# Redesigning an antibody Fv against a Gossypium SCP domain-containing protein

The target was an SCP domain-containing protein from Gossypium: MQEDFLDAQNLQEDFLDAQSNARAEVNVEPLAWDDQVAAYSLAYAEQRIKDCNLVHSKGPYEENIAMGTDDVSIADALEMWIKEKVYYNHCSNSCATSKICGHYTQVVWRDSIHIGCAKVRCDYGGTFILQL

The starting Fv, numbered sequentially along each chain: VH: QVQLKESGPGLVAPSQSLSITCTVSGFPLPRHYVHWVRQPPGKGLEWLGMINNGGTTTYNSALKSRLSISKDNSKSQVFLKMNSLQTDDTAMYYCARASIFYSGSSLTLSYWGQGTLVTVSA VL: DIVMTQSHKFMSTSVGDRVSITCKASQDVGFNLAWYQQKPGQSPKLLIYSADMRHTGVPDRFTGSGSGTDFTFTISSVQAEDLAVYYCQQDYSDVWTFGGGTKLELK

Here is the predicted structure of the unmutated complex.
Amino acid sequence: MQEDFLDAQNLQEDFLDAQSNARAEVNVEPLAWDDQVAAYSLAYAEQRIKDCNLVHSKGPYEENIAMGTDDVSIADALEMWIKEKVYYNHCSNSCATSKICGHYTQVVWRDSIHIGCAKVRCDYGGTFILQL
Amino acid sequence: QVQLKESGPGLVAPSQSLSITCTVSGFPLPRHYVHWVRQPPGKGLEWLGMINNGGTTTYNSALKSRLSISKDNSKSQVFLKMNSLQTDDTAMYYCARASIFYSGSSLTLSYWGQGTLVTVSA
Amino acid sequence: DIVMTQSHKFMSTSVGDRVSITCKASQDVGFNLAWYQQKPGQSPKLLIYSADMRHTGVPDRFTGSGSGTDFTFTISSVQAEDLAVYYCQQDYSDVWTFGGGTKLELK
């Protein structure tokens, strides 16, 4: 009971800190945790437990998803998303030819002010992560 | 606990075929990719090919005319066959399971078998 | 095929030294680069994936860096158990390739 509560608070803090640090690098306001967005994220992530397929929820939120065939930490997923920044030109708002920047631009999108996320372990042992 | 174990013939004559079986446990074979890598004694690693979760294969370009990879999900086994062996096919043969992380399409060989030595000698 | 070149086949070092091993790809592979350690008589062991991500259980002294075509693997303070051969490998292409390996030896 108390351990689960502390784990949930630590998860929320870890998501917020990593996202806010990346946003600070480009002078964008930090994100605020939104329980409604978090509840949506968890409900969708739980639908993926059986298959772990990398499928967007198609809900009302912009989202980053990640999956792995093994245990994947939230920190590793965020690091993978954020390192796309090396391909992104903020002055021209463009991504280098043949590269992908969409996960990073979602992290630092200045109109985003709320965040919610979830991580689940799938039946076969994989991991699905959703961040909105 | 993820495990892979190769079983091969040890000694094979030139011009014959090689068959190696990789027996896996601790993970569901239909959900994962398995790769084959070889290493001649005292030399570097050479990727041979892989079989994906759905059974689709990809092969080393220089060797593909001689290679065949297949699997039997019900037996948790992956098979490597190589035709027309020569003495320079002498190597340690490994099977390895990939770990996949989508965000960068990163596939890496995080679990390896112990390897089986195959010697091709007249 | 994408050629992975490790320019040094051998490197001599001492315990406590910082050592860096380089790997060059013949074309842009983004971050699709892994580093493996192989000790005598053992199977290869994954250390670094996606150019700079440490695999689970890998000590902090092992780091990777770079993207595109130029990659570096660094051991910040070499220990005796780090004496091994190190291989880079690209997974950008459907056809995977390894570098030739760099053997780290004790002076």

All structures and changes in binding were predicted, not measured.

## Step 1: VH Tyr102 to Phe

Phenylalanine went in place of VH Tyr102, which shared a backbone hydrogen bond with target Met67. The predicted effect on binding was negligible, so the start remained the working design. Phenylalanine added packing against target Ala66, Met80 and Trp81 and kept the bond, which needed no hydroxyl.

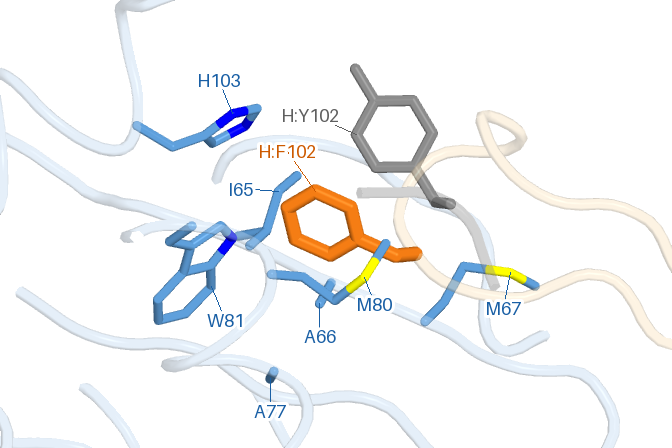
VH Tyr102 (gray) and its phenylalanine replacement (orange), with target residues (blue) including Met67, Met80 and Trp81. Here and below, any dashes link polar atoms that lie close in one sampled model; the text counts only contacts that most of the models share.

## Step 2: VL Asp52 to Pro

Proline went in place of VL Asp52, which formed a salt bridge with target Lys83 near the like-charged Glu79. This sharply lowered predicted affinity and was dropped. No reliable pose emerged, though proline probably cost the bridge and may have strained the loop.

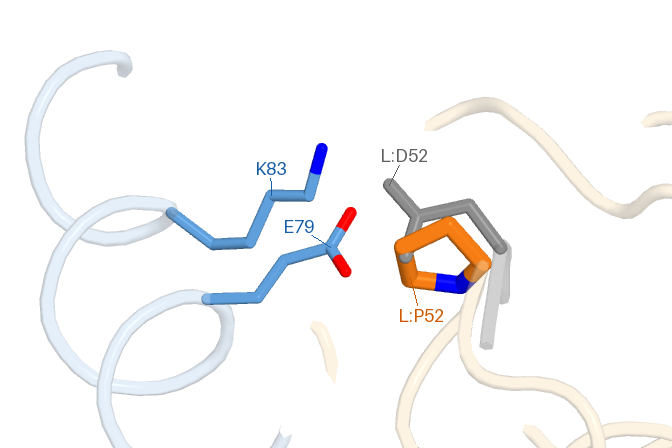
Proline in place of VL Asp52, with target Glu79 and Lys83.

## Step 3: VH Gly104 to Pro

Proline went in place of VH Gly104, a CDR-H3 residue without a lasting target contact. Modelled association seemed to improve, and this became the working design. Proline rested against target Met80, VH Tyr102 gained packing on target Met67, and the VH Ser103 backbone hydrogen-bonded to target Trp81. The ring probably held a flexible loop in a useful shape.

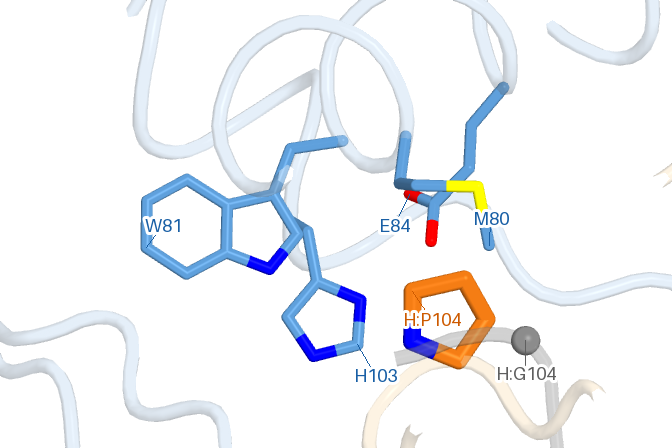
Proline in place of VH Gly104, with target Met80 and Trp81.

## Step 4: VH Ser99 to Gln, VH Phe101 to Trp, VL Asp28 to Met

This step put glutamine in place of VH Ser99, tryptophan in place of VH Phe101 and methionine in place of VL Asp28. On the target, the serine had hydrogen-bonded to Asp70, the phenylalanine had covered Ala66, Val72, Ala77 and Met80, and the aspartate had paired with Lys99.

Predicted affinity sank far below the working design's. Tryptophan touched more of the target, but both polar links vanished, perhaps outweighing the extra packing.

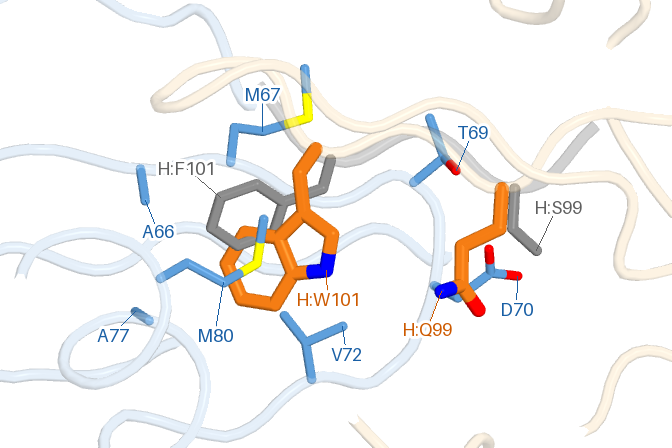
Tryptophan at VH 101 and glutamine at VH 99, with target Asp70, Val72 and Met80.

## Step 5: VH Asn53 to Asp, VH Tyr102 to Phe, VH Ser103 to Asp

Aspartates went in place of VH Asn53, which had no stable contact, and VH Ser103, which hydrogen-bonded to target Trp81 and His103. Phenylalanine again replaced VH Tyr102 beside target Met67.

Together they favored binding in the prediction, and all three were carried forward. VH Asp103 kept the backbone bond to target Trp81 and traded the His103 bond for packing on Leu54, while contacts at the other two positions were unchanged. Given step 1, one or both aspartates probably helped, but neither was tested alone.

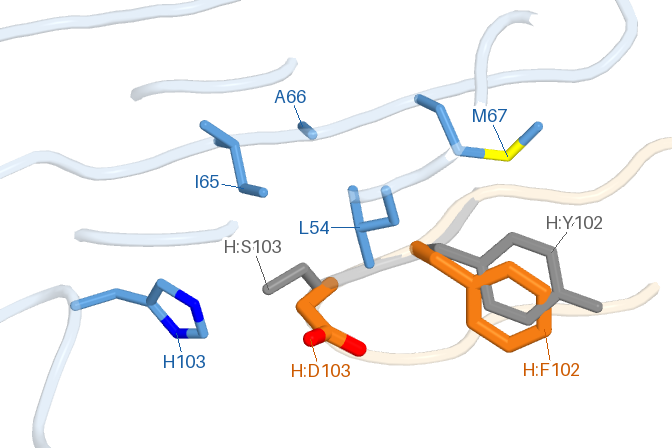
Aspartate at VH 103 and phenylalanine at VH 102, with target Leu54, Met67 and His103.

## Step 6: VH Ser99 to Lys, VL Gly30 to Gln, VL Asp52 to Trp

Lysine went in place of VH Ser99, glutamine in place of VL Gly30 and tryptophan in place of VL Asp52. The originals had respectively bonded to target Asp70, grazed Tyr87 and Lys99, and paired with Lys83.

The prediction was unfavorable. Lysine and glutamine only brushed the target, and tryptophan lay against target Lys83. Losing a hydrogen bond and a salt bridge was the likely cost.

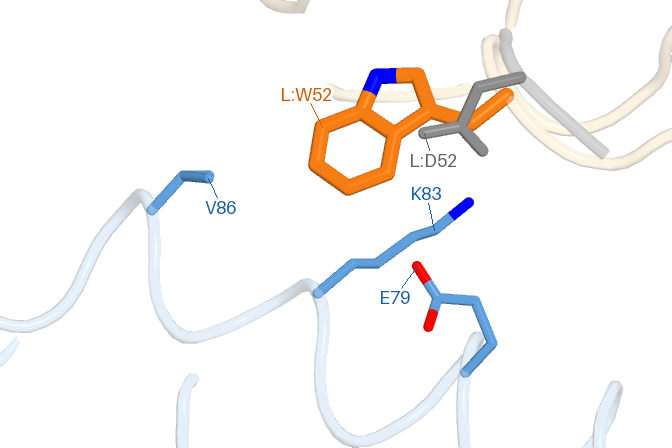
Tryptophan in place of VL Asp52, with target Glu79, Lys83 and Val86.

## Step 7: VH Pro104 to Asn

Asparagine went in place of VH Pro104, which leaned on target Met80. This greatly reduced computed affinity. Asparagine only skimmed target Met67, VH Phe101 lost most of its packing, and VH Phe102 moved onto target Val72, Asp76 and Ala77. Without proline, the loop apparently slipped.

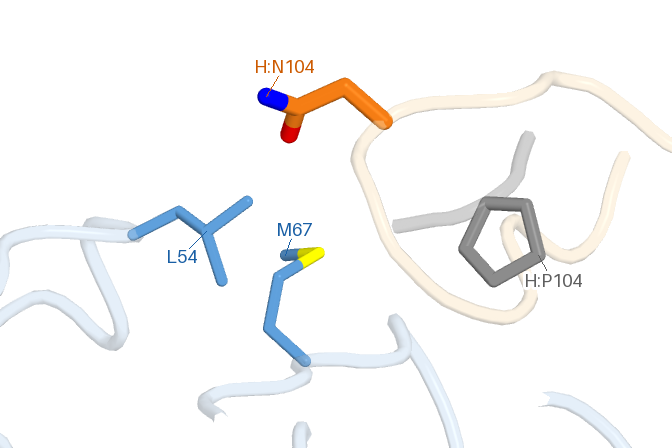
Asparagine in place of VH Pro104, with the old binder overlaid on the new pose beside target Leu54 and Met67.

## Step 8: VH Pro104 to Thr

Next came threonine in place of VH Pro104, at the same contact with target Met80. Modelled association seemed to deteriorate badly. Threonine hardly reached that methionine, and VH Asp103 lost its backbone bond to target Trp81, again suggesting that proline positioned its neighbors.

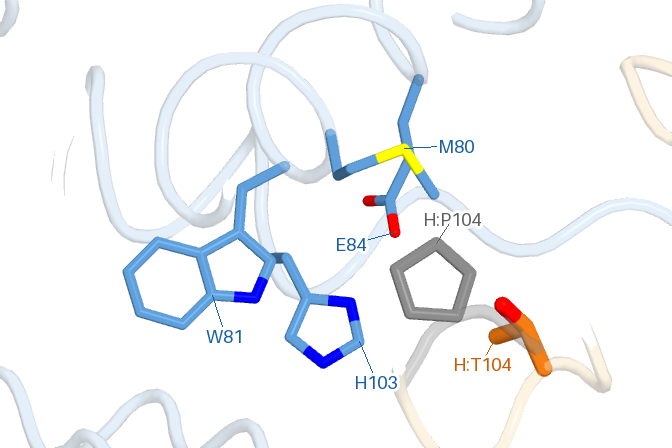
Threonine in place of VH Pro104, with target Met80 and Trp81.

## Step 9: VH Phe102 to Tyr

Tyrosine returned in place of VH Phe102, which held target Met67 through packing and a backbone bond. Predicted affinity stayed roughly level, and the working design kept phenylalanine. Tyrosine made the same contacts, so the hydroxyl appeared unimportant.

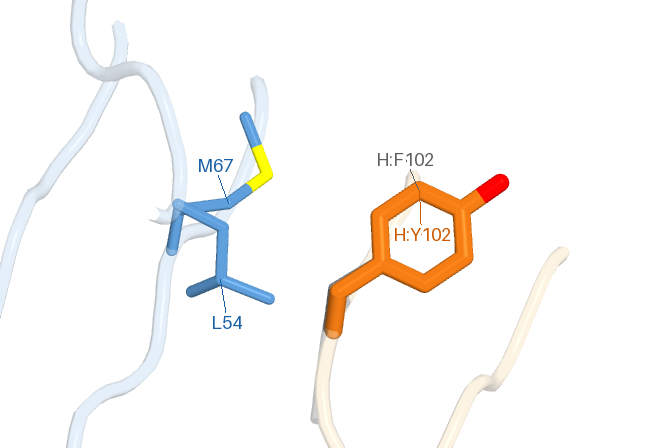
Tyrosine in place of VH Phe102, with target Leu54 and Met67.

## Step 10: VH Arg31 to Lys, VH Phe101 to Leu, VH Asp103 to Asn

Lysine went in place of VH Arg31, leucine in place of VH Phe101 and asparagine in place of VH Asp103. On the target, arginine had touched Asp51 and Tyr124, phenylalanine the hydrophobic patch around Val72, and aspartate Leu54 and Trp81.

The combination was predicted to disfavor binding. Lysine lost the hydrogen bond to target Asp51's backbone, and leucine reached only target Val72 and Met80. These losses may have outweighed asparagine's new bond to the backbone of target Ile65.

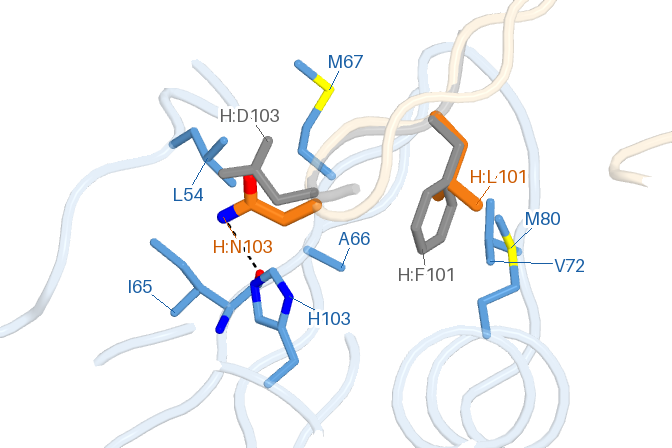
Asparagine at VH 103 and leucine at VH 101, with target Ile65, Val72 and Met80.

## Step 11: VH Ile100 to His, VH Ser106 to Gln, VL Gly30 to Leu

Histidine went in place of VH Ile100, which gripped target Thr69 through packing and backbone bonds. Glutamine replaced VH Ser106, which grazed target Met80, and leucine replaced VL Gly30, which grazed target Tyr87 and Lys99.

The computed result was strongly unfavorable. Histidine and leucine added contacts, but VH Phe101 lost target Ala66, Ala77 and Met80 as VH Phe102 moved in. That rearrangement may explain the drop, though no single replacement could be blamed.

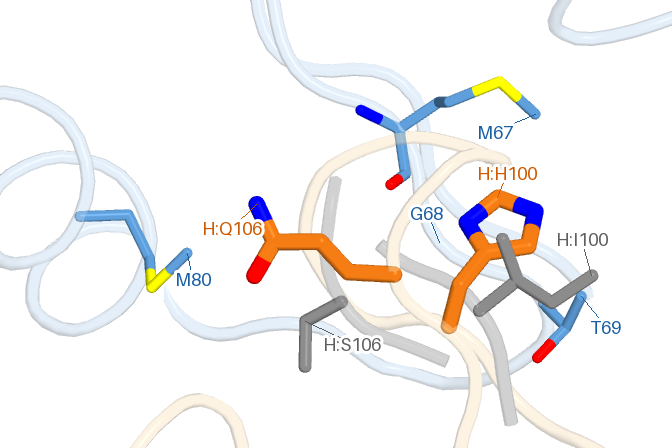
Histidine at VH 100 and glutamine at VH 106, with target Met67, Thr69 and Met80.

## Step 12: VH Ser99 to Tyr, VH Ile100 to Gln, VL Asp28 to Gln

Tyrosine went in place of VH Ser99, and glutamines in place of VH Ile100 and VL Asp28. Their target partners had been Asp70, Thr69 and Lys99, respectively.

Expected affinity fell steeply. The target Thr69 contacts survived, but the Lys99 salt bridge disappeared, and target Asp70 lost hydrogen bonds from both VH 99 and VH Tyr111. The new ring possibly crowded that polar cluster.

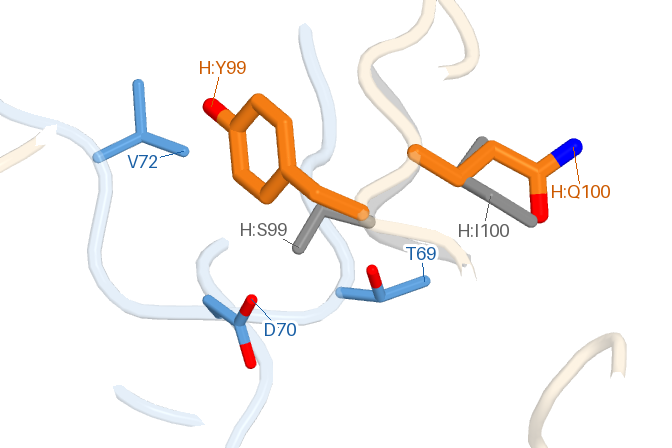
Glutamine at VH 100 and tyrosine at VH 99, with target Thr69 and Asp70.

## Step 13: VH Arg97 to Asn

Asparagine went in place of VH Arg97, the salt-bridge partner of target Asp70. Predicted association seemed to weaken drastically. The pose was too uncertain to interpret, but a short, neutral side chain could not supply that bridge.

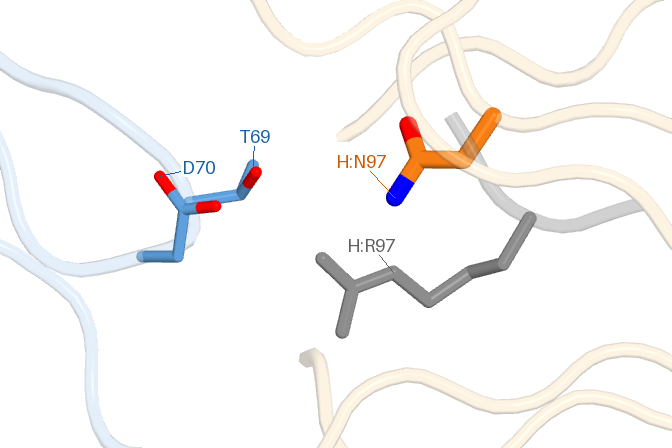
Asparagine in place of VH Arg97, with target Thr69 and Asp70.

## Step 14: VH Arg31 to Thr, VH Ser106 to Lys, VL Asp52 to Gln

Threonine went in place of VH Arg31, lysine in place of VH Ser106 and glutamine in place of VL Asp52. The originals had respectively engaged target Asp51 and Tyr124, brushed Met80, and paired with Lys83.

Computed affinity ended far below the working design's. No dependable pose showed why, although two charged contact residues were gone.

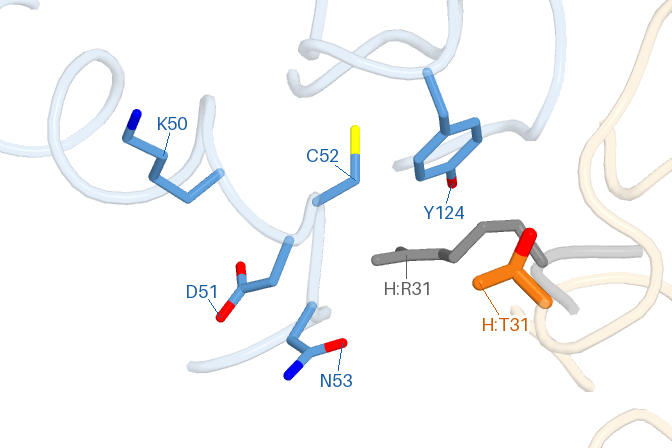
Threonine in place of VH Arg31, with target Asp51 and Tyr124.

## Step 15: VL Phe31 to Gly

Glycine went in place of VL Phe31, which lay across target Lys83, Val86 and Tyr87. The replacement disfavored modelled binding. Only a faint contact with target Tyr87 remained, suggesting that this helix surface needed a sizable side chain to cover it.

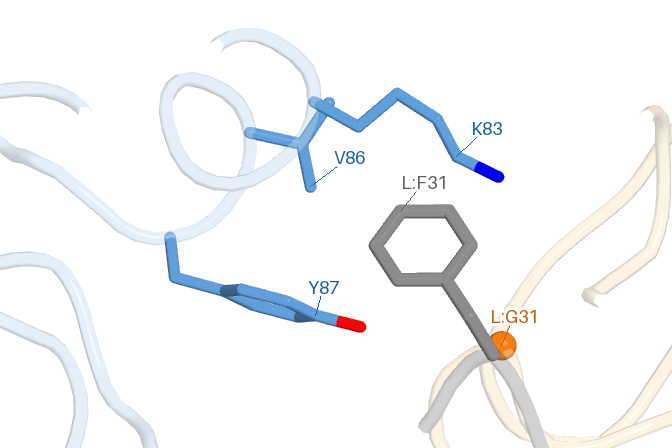
Glycine in place of VL Phe31, with target Lys83, Val86 and Tyr87.

## Step 16: VH Ile100 to Phe, VH Asp103 to Ser, VH Pro104 to Ile

Phenylalanine went in place of VH Ile100, serine in place of VH Asp103 and isoleucine in place of VH Pro104. Between them, the originals had touched target Thr69, Leu54, Trp81 and Met80.

The predicted effect was very unfavorable. Phenylalanine kept the bonds to target Thr69, but serine and isoleucine made no lasting contact. Losing proline plausibly contributed, as in steps 7 and 8.

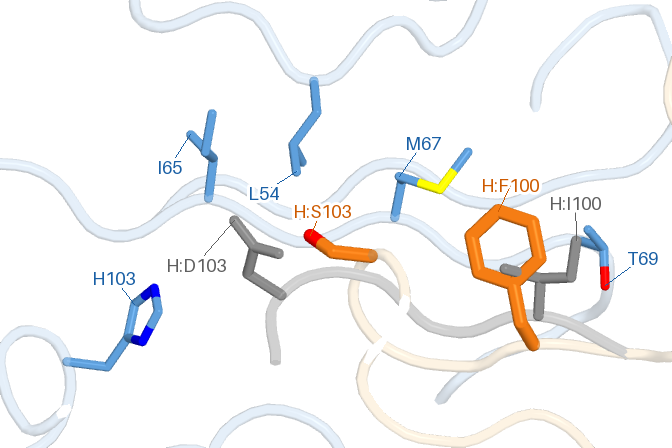
Serine at VH 103 and phenylalanine at VH 100, with target Leu54, Met67 and Thr69.

## What this target wanted

The best design came from step 5 and carried VH Asp53, Phe102, Asp103 and Pro104. It was predicted to bind far better than the start, with moderate confidence in its interface.

Its sequence: VH: QVQLKESGPGLVAPSQSLSITCTVSGFPLPRHYVHWVRQPPGKGLEWLGMINDGGTTTYNSALKSRLSISKDNSKSQVFLKMNSLQTDDTAMYYCARASIFFDPSSLTLSYWGQGTLVTVSA VL: DIVMTQSHKFMSTSVGDRVSITCKASQDVGFNLAWYQQKPGQSPKLLIYSADMRHTGVPDRFTGSGSGTDFTFTISSVQAEDLAVYYCQQDYSDVWTFGGGTKLELK

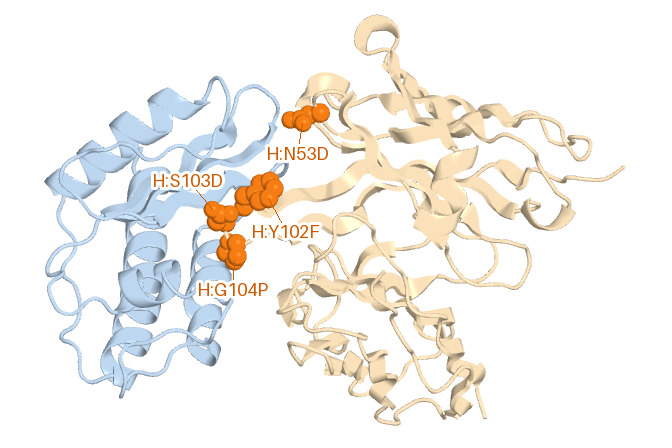
The final complex, with the target pale blue, the binder pale orange and side chains that differ from the start as orange spheres.

The predictions favored an interface centered on CDR-H3: phenylalanine at VH 101 on the target's hydrophobic patch, proline at VH 104 against target Met80, and backbone bonds from VH 100, 102 and 103 to target Thr69, Met67 and Trp81. VH 102 accepted either phenylalanine or tyrosine. Single replacements also supported VH Arg97 opposite target Asp70, VL Asp52 opposite target Lys83, and the ring of VL Phe31 on the target helix.

Combined replacements argued, less directly, for keeping the small, polar VH Ser99, along with VH Arg31, VH Ile100 and VL Asp28. Overall, the predictions disfavored removing the CDR-H3 proline, disturbing VH Phe101, or trading salt bridges and hydrogen bonds for bulk.